Mutating a minibinder against a Rhodotorula peptidyl-prolyl isomerase

The binder covers a patch of this peptidyl-prolyl cis-trans isomerase where strands carrying aromatic and other nonpolar side chains meet a short helix and several loops. It is a 66-residue minibinder that faces this surface with its first and third helices.

Target sequence: MSRPICFFDVSIGQTPAGRIKMELFSDVVPKTAENFRQMCTGEHRENSLPIGYKNSIFHRVIPHFMIQGGDFINGDGTGSKSIYGPKFEDENFDLPHDSAGLLSMANSGPHTNGCQFFITCEPAPFLDKKHVVFGKVIGQDSMLVVRKIENIATGPNNRPKLQCVITECGEL

Starting binder: MIKELFKEVSNFFQENPTLEDVLKHLESVYKRFASEPDFTPEDDKELKKFFKYFLAMYDWAEENSR

Predicted structure:
């Protein structure tokens, strides 16, 4: 079975920045990958309304480390929701944070995965065994978009001063 | 270069440092570079930029491990 490929179309301020294509490691972390995939497609619904990443932002950016997003609830890192409930367990830690462009789950401690994720901008092996790696950015053009977000000036709490918005997302 | 300083970051954070450990490390890094006779104002700016990112990573790791 092939790995899903998802995408984000990103705007920075009012300017399109490009598309981030992402391969999900559904063969290694099927539960975690499926959660992200459905938040990209909007096929998971709550109260008959699709929920997911469309129109959400990257709310926290730390150059030389990672870009973080996926809080479509509060847009500030306090929101958490998954297709399985408010939180779900750490599926496994089989994959290390050994390169830039890895997708990994943000959390607030063990077994607190929700909707928030980050994309590494550099290797971050100190996160191994603490955050579930579930995918990767594919292609130099995609990584260029990640680097554009990484380099946006930030204010308090590392929040981008120009909003980095996922204007469209889905599965290819 | 800031990238050279970042080579040390991964190993340091794997030791689950306390805030005291972080501050001692940053002081040690500053003393190492500031003691060199060819330390410039540009080197000082680069080092302070590294400190900003280093502390941001520590704060992030603390927030996400609770």
């Amino acid at each position: 079975m092939s790995r899903p490929i998802c995408f984000f179309d990103v705007s920075i301020g009012q300017t399109p920045a490009g598309r981030i294509k992402m391969e999900l490691f559904s063969d290694v972390v099927p539960k975690t990958a499926e959660n992200f995939r459905q938040m990209c497609t909007g096929e998971h619904r709550e109260n008959s309304l699709p929920i997911g990443y469309k129109n959400s932002i990257f709310h926290r950016v730390i150059p030389h480390f990672m870009i973080q997003g996926g809080d479509f609830i509060n847009g500030d890192g306090t929101g958490s929701k998954s297709i399985y409930g408010p939180k779900f367990e750490d599926e496994n830690f089989d994959l290390p944070h050994d390169s830039a462009g890895l997708l990994s789950m943000a959390n607030s401690g063990p077994h607190t995965n929700g909707c928030q994720f980050f994309i590494t901008c550099e290797p971050a092996p100190f996160l191994d065994k603490k955050h579930v790696v579930f995918g990767k950015v594919i292609g130099q053009d995609s990584m260029l978009v990640v680097r554009k977000i990484e380099n946006i000036a930030t204010g308090p709490n590392n929040r981008p001063k120009l909003q980095c918005v996922i204007t469209e997302c889905g599965e290819l | 270069m800031i990238k050279e300083l970042f080579k040390e970051v991964s190993n340091f954070f794997q030791e689950n440092p306390t805030l005291e450990d972080v501050l001692k490390h940053l002081e040690s890094v500053y003393k190492r570079f500031a003691s060199e006779p060819d330390f410039t104002p540009e080197d000082d700016k680069e080092l302070k930029k590294f400190f900003k990112y280093f502390l941001a990573m520590y704060d992030w790791a603390e927030e996400n491990s609770r």

All structures here, and all verdicts on whether binding rises, falls or holds, are computed rather than measured. Mutations are always in the binder, and each design is compared with the current lead, initially the starting sequence.

Design 1. A56H and M57L change neighbours in helix 3, where Ala56 touches the target's Ile62 and Met57 its Phe65. Predicted affinity is much worse, and the lead stands. No reliable pose emerges. Histidine may be too bulky, or branched leucine may fit less well than flexible methionine, but the pair cannot be separated.

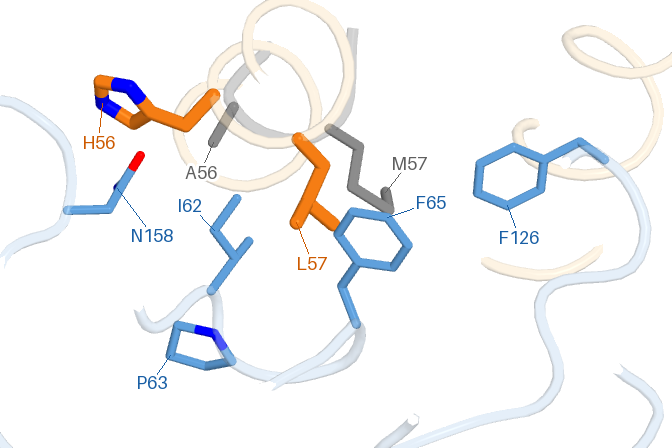
A56H and M57L laid onto the earlier pose near Ile62 and Phe65, with old side chains gray, new ones orange and target residues blue. The close-ups each come from a single predicted structure, whose polar contacts are dashed; some don't hold up in repeat predictions, and the text doesn't count them.

Design 2. W60H replaces the helix 3 tryptophan that lies among the target's Arg60, Ile62, Phe65, Met66, Phe118, Leu127 and His131 and hydrogen-bonds to its Gln68. Built into the current lead, the mutation loosens predicted binding and is dropped. The model finds no dependable placement. A small, polar imidazole is probably a poor match for this largely hydrophobic pocket.

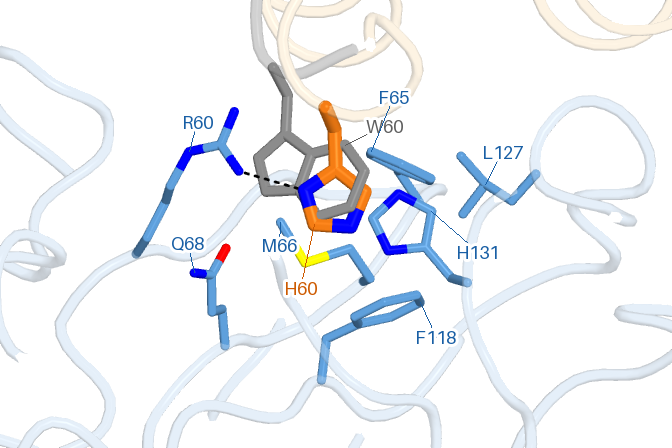
W60H among the target's Phe65, Met66, Gln68, Phe118 and His131.

Design 3. Q14L alters a helix 1 glutamine resting against the target's Phe126. With this mutation, affinity is expected to stay put, so the lead is unchanged. Leucine touches the same ring, and its greater hydrophobicity brings no evident benefit here.

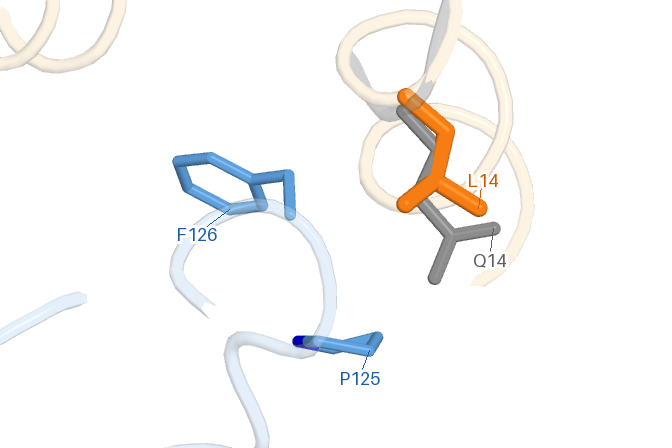
Q14L beside the target's Pro125 and Phe126.

Design 4. N16D puts a negative charge on a loop residue that only grazes the target's Lys130. The complex is predicted to form about as readily, and the mutation is not kept. Asp16 makes a salt bridge with the lysine, but an ion pair at the edge of an interface competes with water and may be worth little.

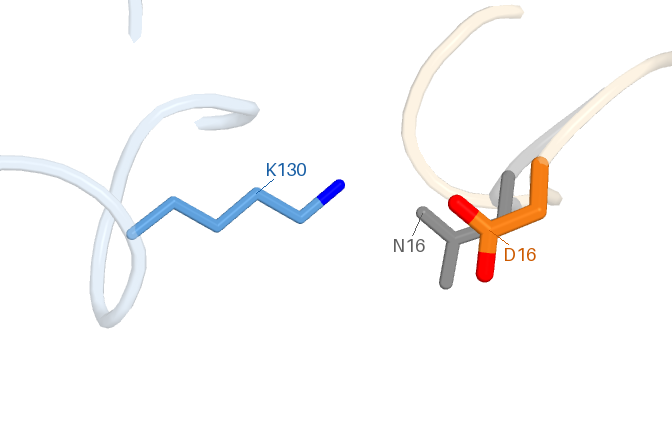
N16D and the target's Lys130.

Design 5. N16L and M57I replace the asparagine near the target's Lys130 and the methionine against its Phe65. The predicted outcome for engagement is essentially no change, and neither is kept. Leu16 has no lasting contact, while Ile57 reaches both Phe65 and Phe126. The binder's Lys3 gains a salt bridge to the target's Glu122, and its Gln14 leaves Phe126. Isoleucine seems acceptable at 57, although gains and losses may be cancelling.

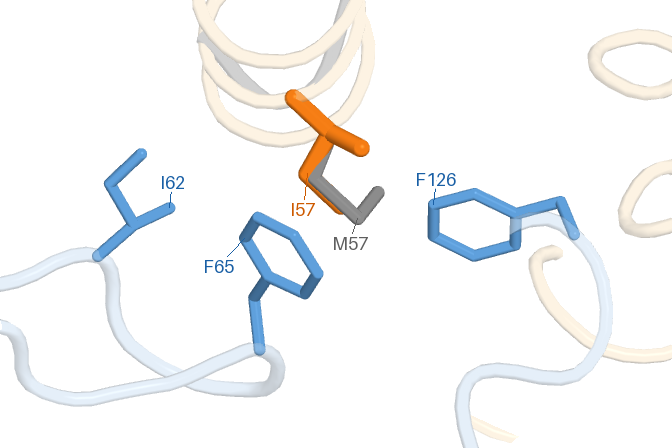
M57I near the target's Ile62, Phe65 and Phe126.

Design 6. A56N and N64V act on helix 3, at residues touching the target's Ile62 and His131 respectively. Predicted affinity is sharply worsened, and both are discarded. The binder has no convincing pose. Asparagine could crowd Ile62, and valine is a mediocre helix former with no polar group, so either may be responsible.

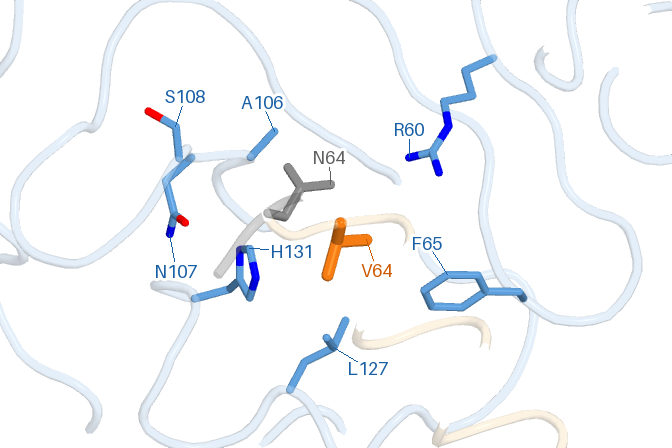
N64V near the target's Asn107, Ser108 and His131.

Design 7. M57F puts an aromatic ring in place of the methionine that meets the target's Phe65. In the current lead, it greatly loosens modelled binding and is set aside. No trustworthy pose results. Since isoleucine appears tolerated, the likely trouble is shape, with a broad, rigid ring failing to fit where an aliphatic chain can.

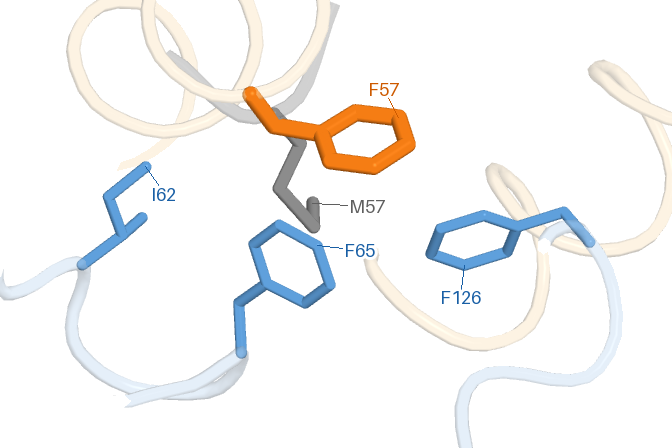
M57F with the target's Ile62, Phe65 and Phe126.

Design 8. N64S shortens the residue near the end of helix 3 that leans on the target's His131. Affinity is predicted to increase, and this design becomes the current lead. The backbone of Ser64 hydrogen-bonds to that of the target's Gly109, and the binder's Met57 now also reaches Phe126. A smaller side chain may let the helix settle more comfortably.

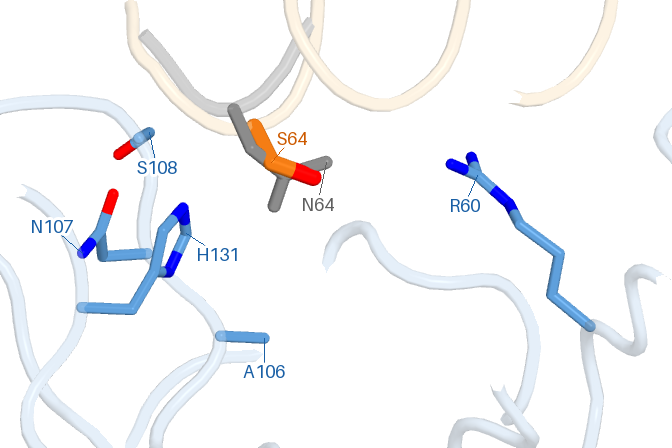
N64S beside the target's Asn107, Ser108 and His131.

Design 9. W60F changes the tryptophan that occupies the target's hydrophobic pocket and bonds to its Gln68. The complex is predicted to form far more readily, and the mutation joins N64S in the lead. Phe60 keeps the target's Phe65, Met66, Phe118, Leu127 and His131, giving up Arg60, Ile62 and the Gln68 bond. The binder's Ser64 trades its Gly109 bond for contact and a hydrogen bond with His131. Phenylalanine probably fits more easily than tryptophan while supplying the nonpolar face that histidine lacks.

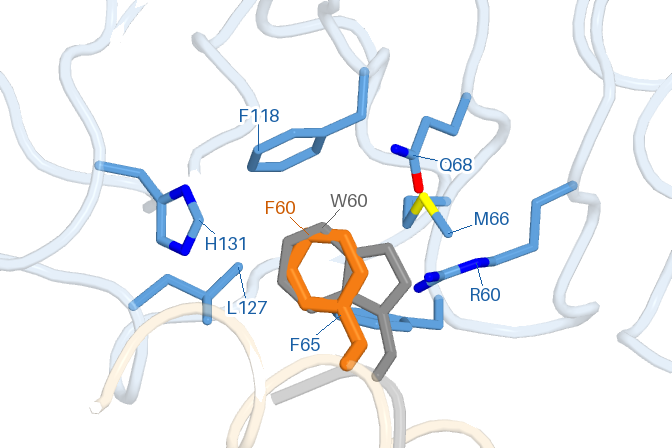
W60F among the target's Phe65, Met66, Phe118, Leu127 and His131.

Design 10. S64Q lengthens the serine that touches and hydrogen-bonds to the target's His131. The computed outcome for engagement is a loss, so serine stays. Gln64 leaves His131, lies against the target's Asn107 and restores the backbone bond to Gly109. That bond also appears in design 8, so it does not ensure a gain. Serine outperforms both asparagine and glutamine, suggesting that small size matters.

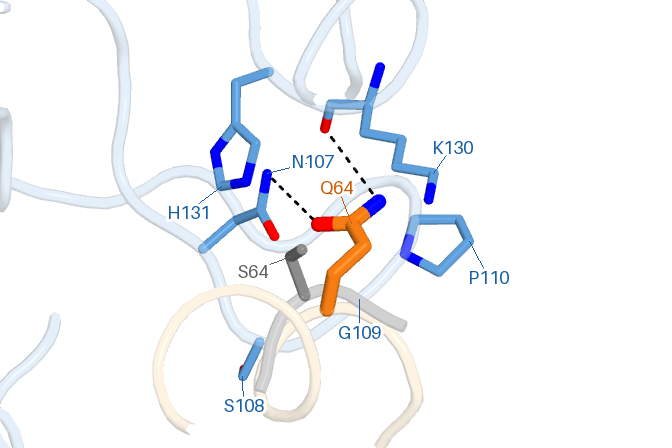
S64Q near the target's Asn107, Gly109 and His131.

Design 11. R66A trims the binder's last residue, which brushes the target's Ser108, Gly109 and Pro110. Predicted affinity is maintained, and the lead stays as it is. Alanine still skims Gly109 and Pro110, so the arginine side chain apparently contributes little.

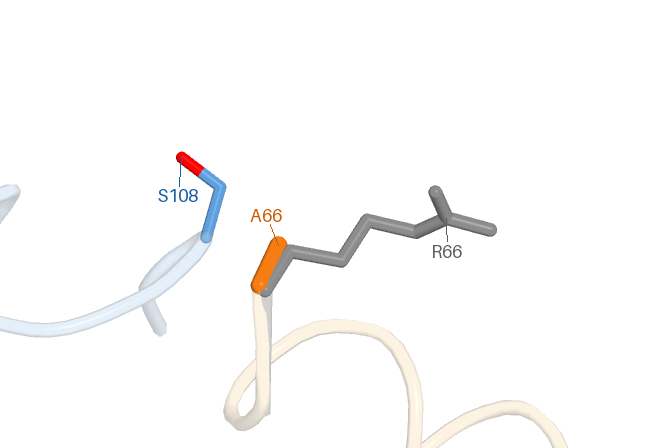
R66A and the target's Ser108.

Design 12. F6E and E63T replace a helix 1 phenylalanine against the target's His64 and a helix 3 glutamate salt-bridged to its Arg60. Together they severely loosen predicted binding and are not retained. The complex cannot be modelled with confidence. One puts a charge at a packing position and the other removes an ion pair, and their shares of the loss are unknown.

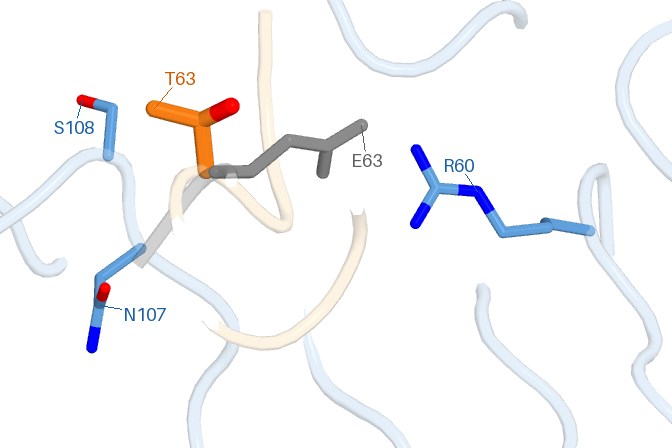
E63T near the target's Arg60, Asn107 and Ser108.

Design 13. Y53F removes the hydroxyl from a helix 3 tyrosine lying against the target's Pro63 and His64. Affinity is expected to decrease, and tyrosine is retained. Phe53 keeps His64 but touches Ile62 instead of Pro63. No hydrogen bond from the hydroxyl is evident in the lead, so the contacts do not fully explain the loss.

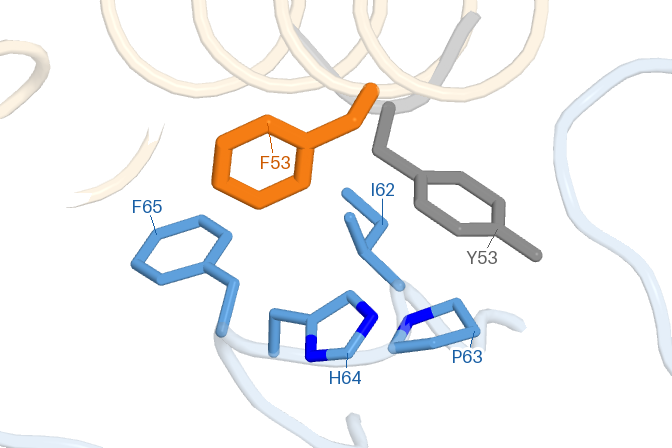
Y53F beside the target's Ile62, Pro63 and His64.

Design 14. A56K places a long, charged side chain where alanine meets the target's Ile62. The complex is predicted to form far less readily, and alanine stays. No credible pose is found. This single mutation suggests that position 56 has little room, which could also account for designs 1 and 6.

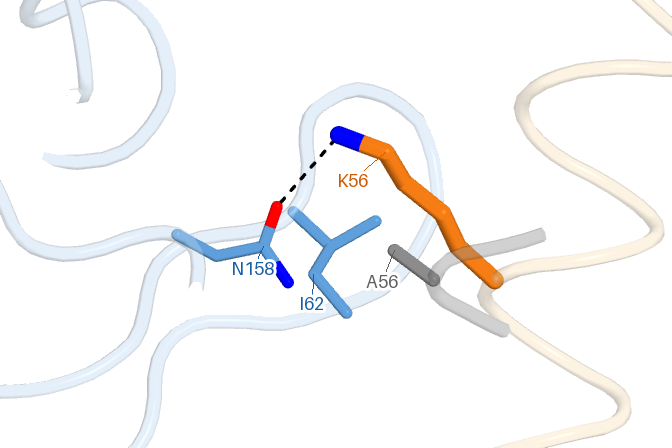
A56K near the target's Ile62 and Asn158.

Design 15. Q14L and A61V change the helix 1 glutamine on the target's Phe126 and a helix 3 alanine with no lasting target contact. The predicted outcome is an improvement, and both enter the current lead. Leu14 and Val61 touch Phe126, as the binder's Ser10 now does, and its Lys52 hydrogen-bonds to the backbone of the target's Thr154. A fuller hydrophobic enclosure of Phe126 is a plausible cause. Q14L alone is neutral in design 3, which hints at valine, but that is a different background and A61V is never tested alone.

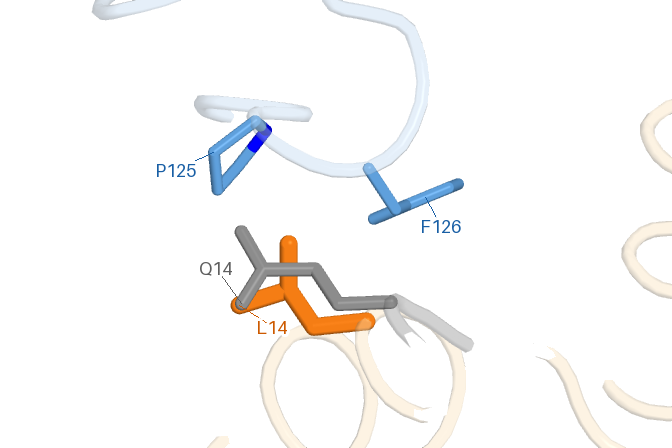
Q14L with the target's Pro125 and Phe126.

Design 16. N16E revisits the loop asparagine in faint contact with the target's Lys130. Predicted affinity holds about level, and the mutation is not adopted. Glutamate also only grazes the lysine, consistent with a peripheral position where charge matters little.

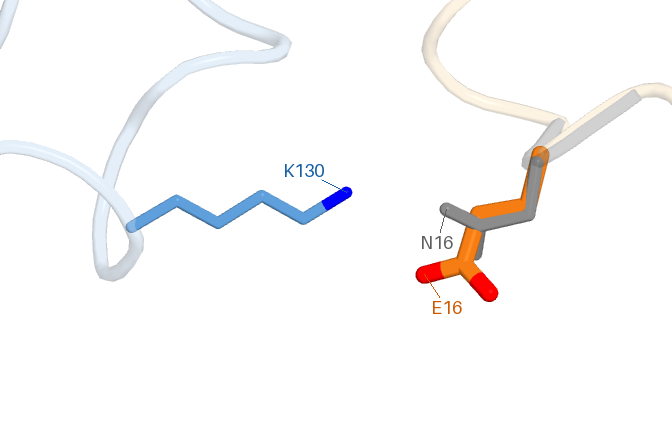
N16E and the target's Lys130.

Design 17. F6Q and M57R replace the phenylalanine on the target's His64 and the methionine against its Phe65 and Phe126. Added to the current lead, they greatly weaken modelled binding and are dropped. Gln6 still touches His64, while Arg57 keeps both rings and hydrogen-bonds to the His64 backbone. The surviving contacts do not explain the loss. Stripping water from polar groups in nonpolar surroundings may be the cost, at either position or both.

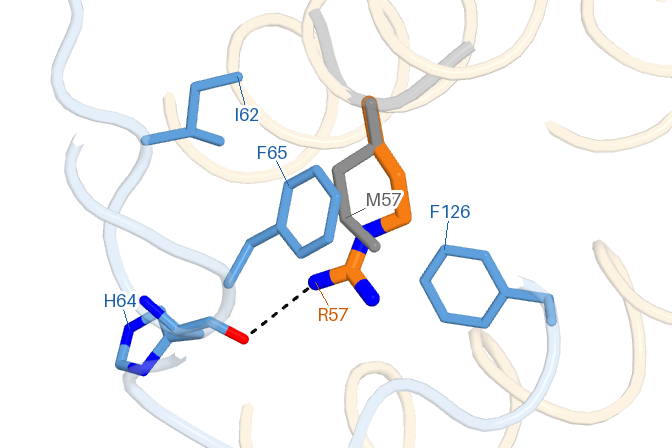
M57R among the target's His64, Phe65 and Phe126.

Design 18. A56Q and R66L alter the alanine against the target's Ile62 and the terminal arginine that skims its Ser108 to Pro110 loop. Affinity is expected to fall steeply, so the lead stands. Gln56 keeps Ile62 and hydrogen-bonds to the target's Asn158, and Leu66 meets Ala106, Asn107, Ser108 and Gln116. The binder's Ser65 gains contact with Ala106 and backbone bonds to Gln68 and Asn107. However, its Lys52 loses Thr154 and its Glu63 loses Arg60. A larger residue at 56 may displace helix 3, though R66L could contribute.

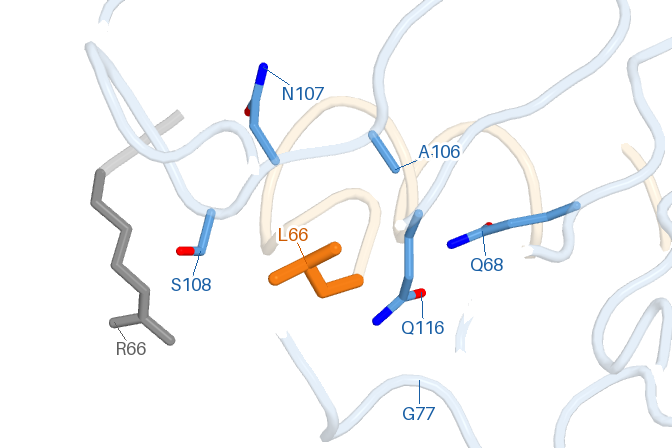
R66L, with the old binder laid onto the new pose, near the target's Ala106, Asn107, Ser108 and Gln116.

Design 19. S65N changes a tail serine that lightly touches the target's Lys130. The complex is predicted to form about as readily, and the lead is unchanged. Asn65 hydrogen-bonds to Lys130 while the binder's Ser64 loses its bond to His131. The two may offset each other, or both may be minor.

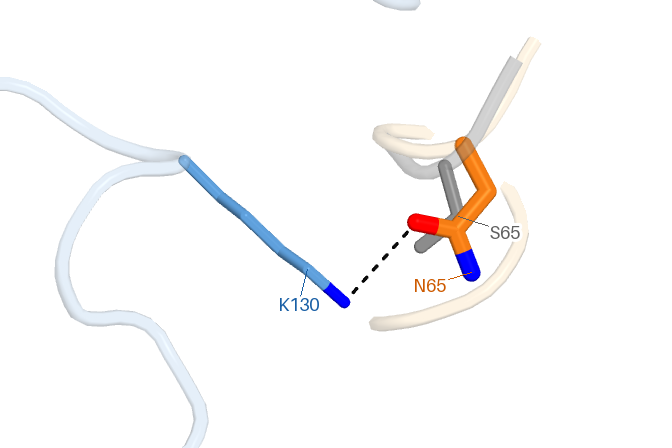
S65N and the target's Lys130.

The best design overall is design 15, carrying Q14L, W60F, A61V and N64S. It has a confidently modelled interface and is predicted to bind far better than the start.

Final binder: MIKELFKEVSNFFLENPTLEDVLKHLESVYKRFASEPDFTPEDDKELKKFFKYFLAMYDFVEESSR

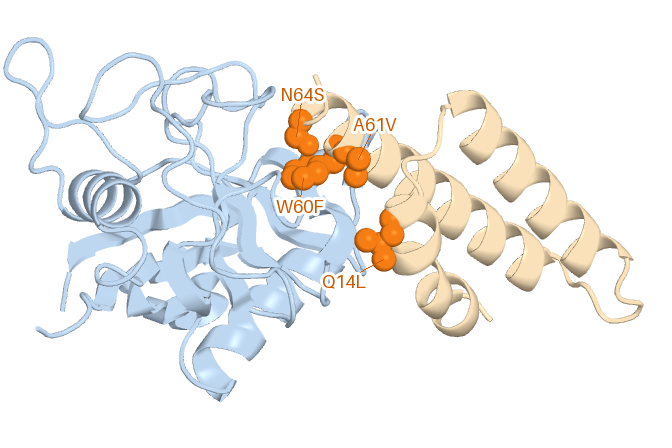
The final complex, with the target pale blue, the binder pale orange and side chains that differ from the start as orange spheres.

The predictions favor a binder built around a nonpolar ring at position 60, in the target's pocket of Phe65, Met66, Phe118, Leu127 and His131. Phenylalanine does better there than tryptophan, and histidine does worse. The target's Phe126 offers a second hydrophobic anchor, surrounded by the binder's Ser10, Phe13, Leu14, Met57 and Val61. Position 57 suits methionine, and perhaps isoleucine, but not phenylalanine.

Small residues are favored at 56, where alanine faces the target's Ile62, and at 64, where serine meets its His131. Every design that enlarges position 56 fares far worse, though only lysine is tested alone. Tyrosine is preferred to phenylalanine at 53. The binder's Phe6 against His64 and Glu63 against Arg60 are sensible to keep, although the evidence comes only from paired mutations, and its Lys52 bond to Thr154 is never tested directly.

The main things to avoid are bulk at 56 and 57, longer side chains at 64, and polar replacements at the hydrophobic contacts. Added polar contacts to the target's Lys130 from positions 16 and 65 bring no predicted gain, so fit at the centre of this surface appears to matter more than extra bonds at its rim.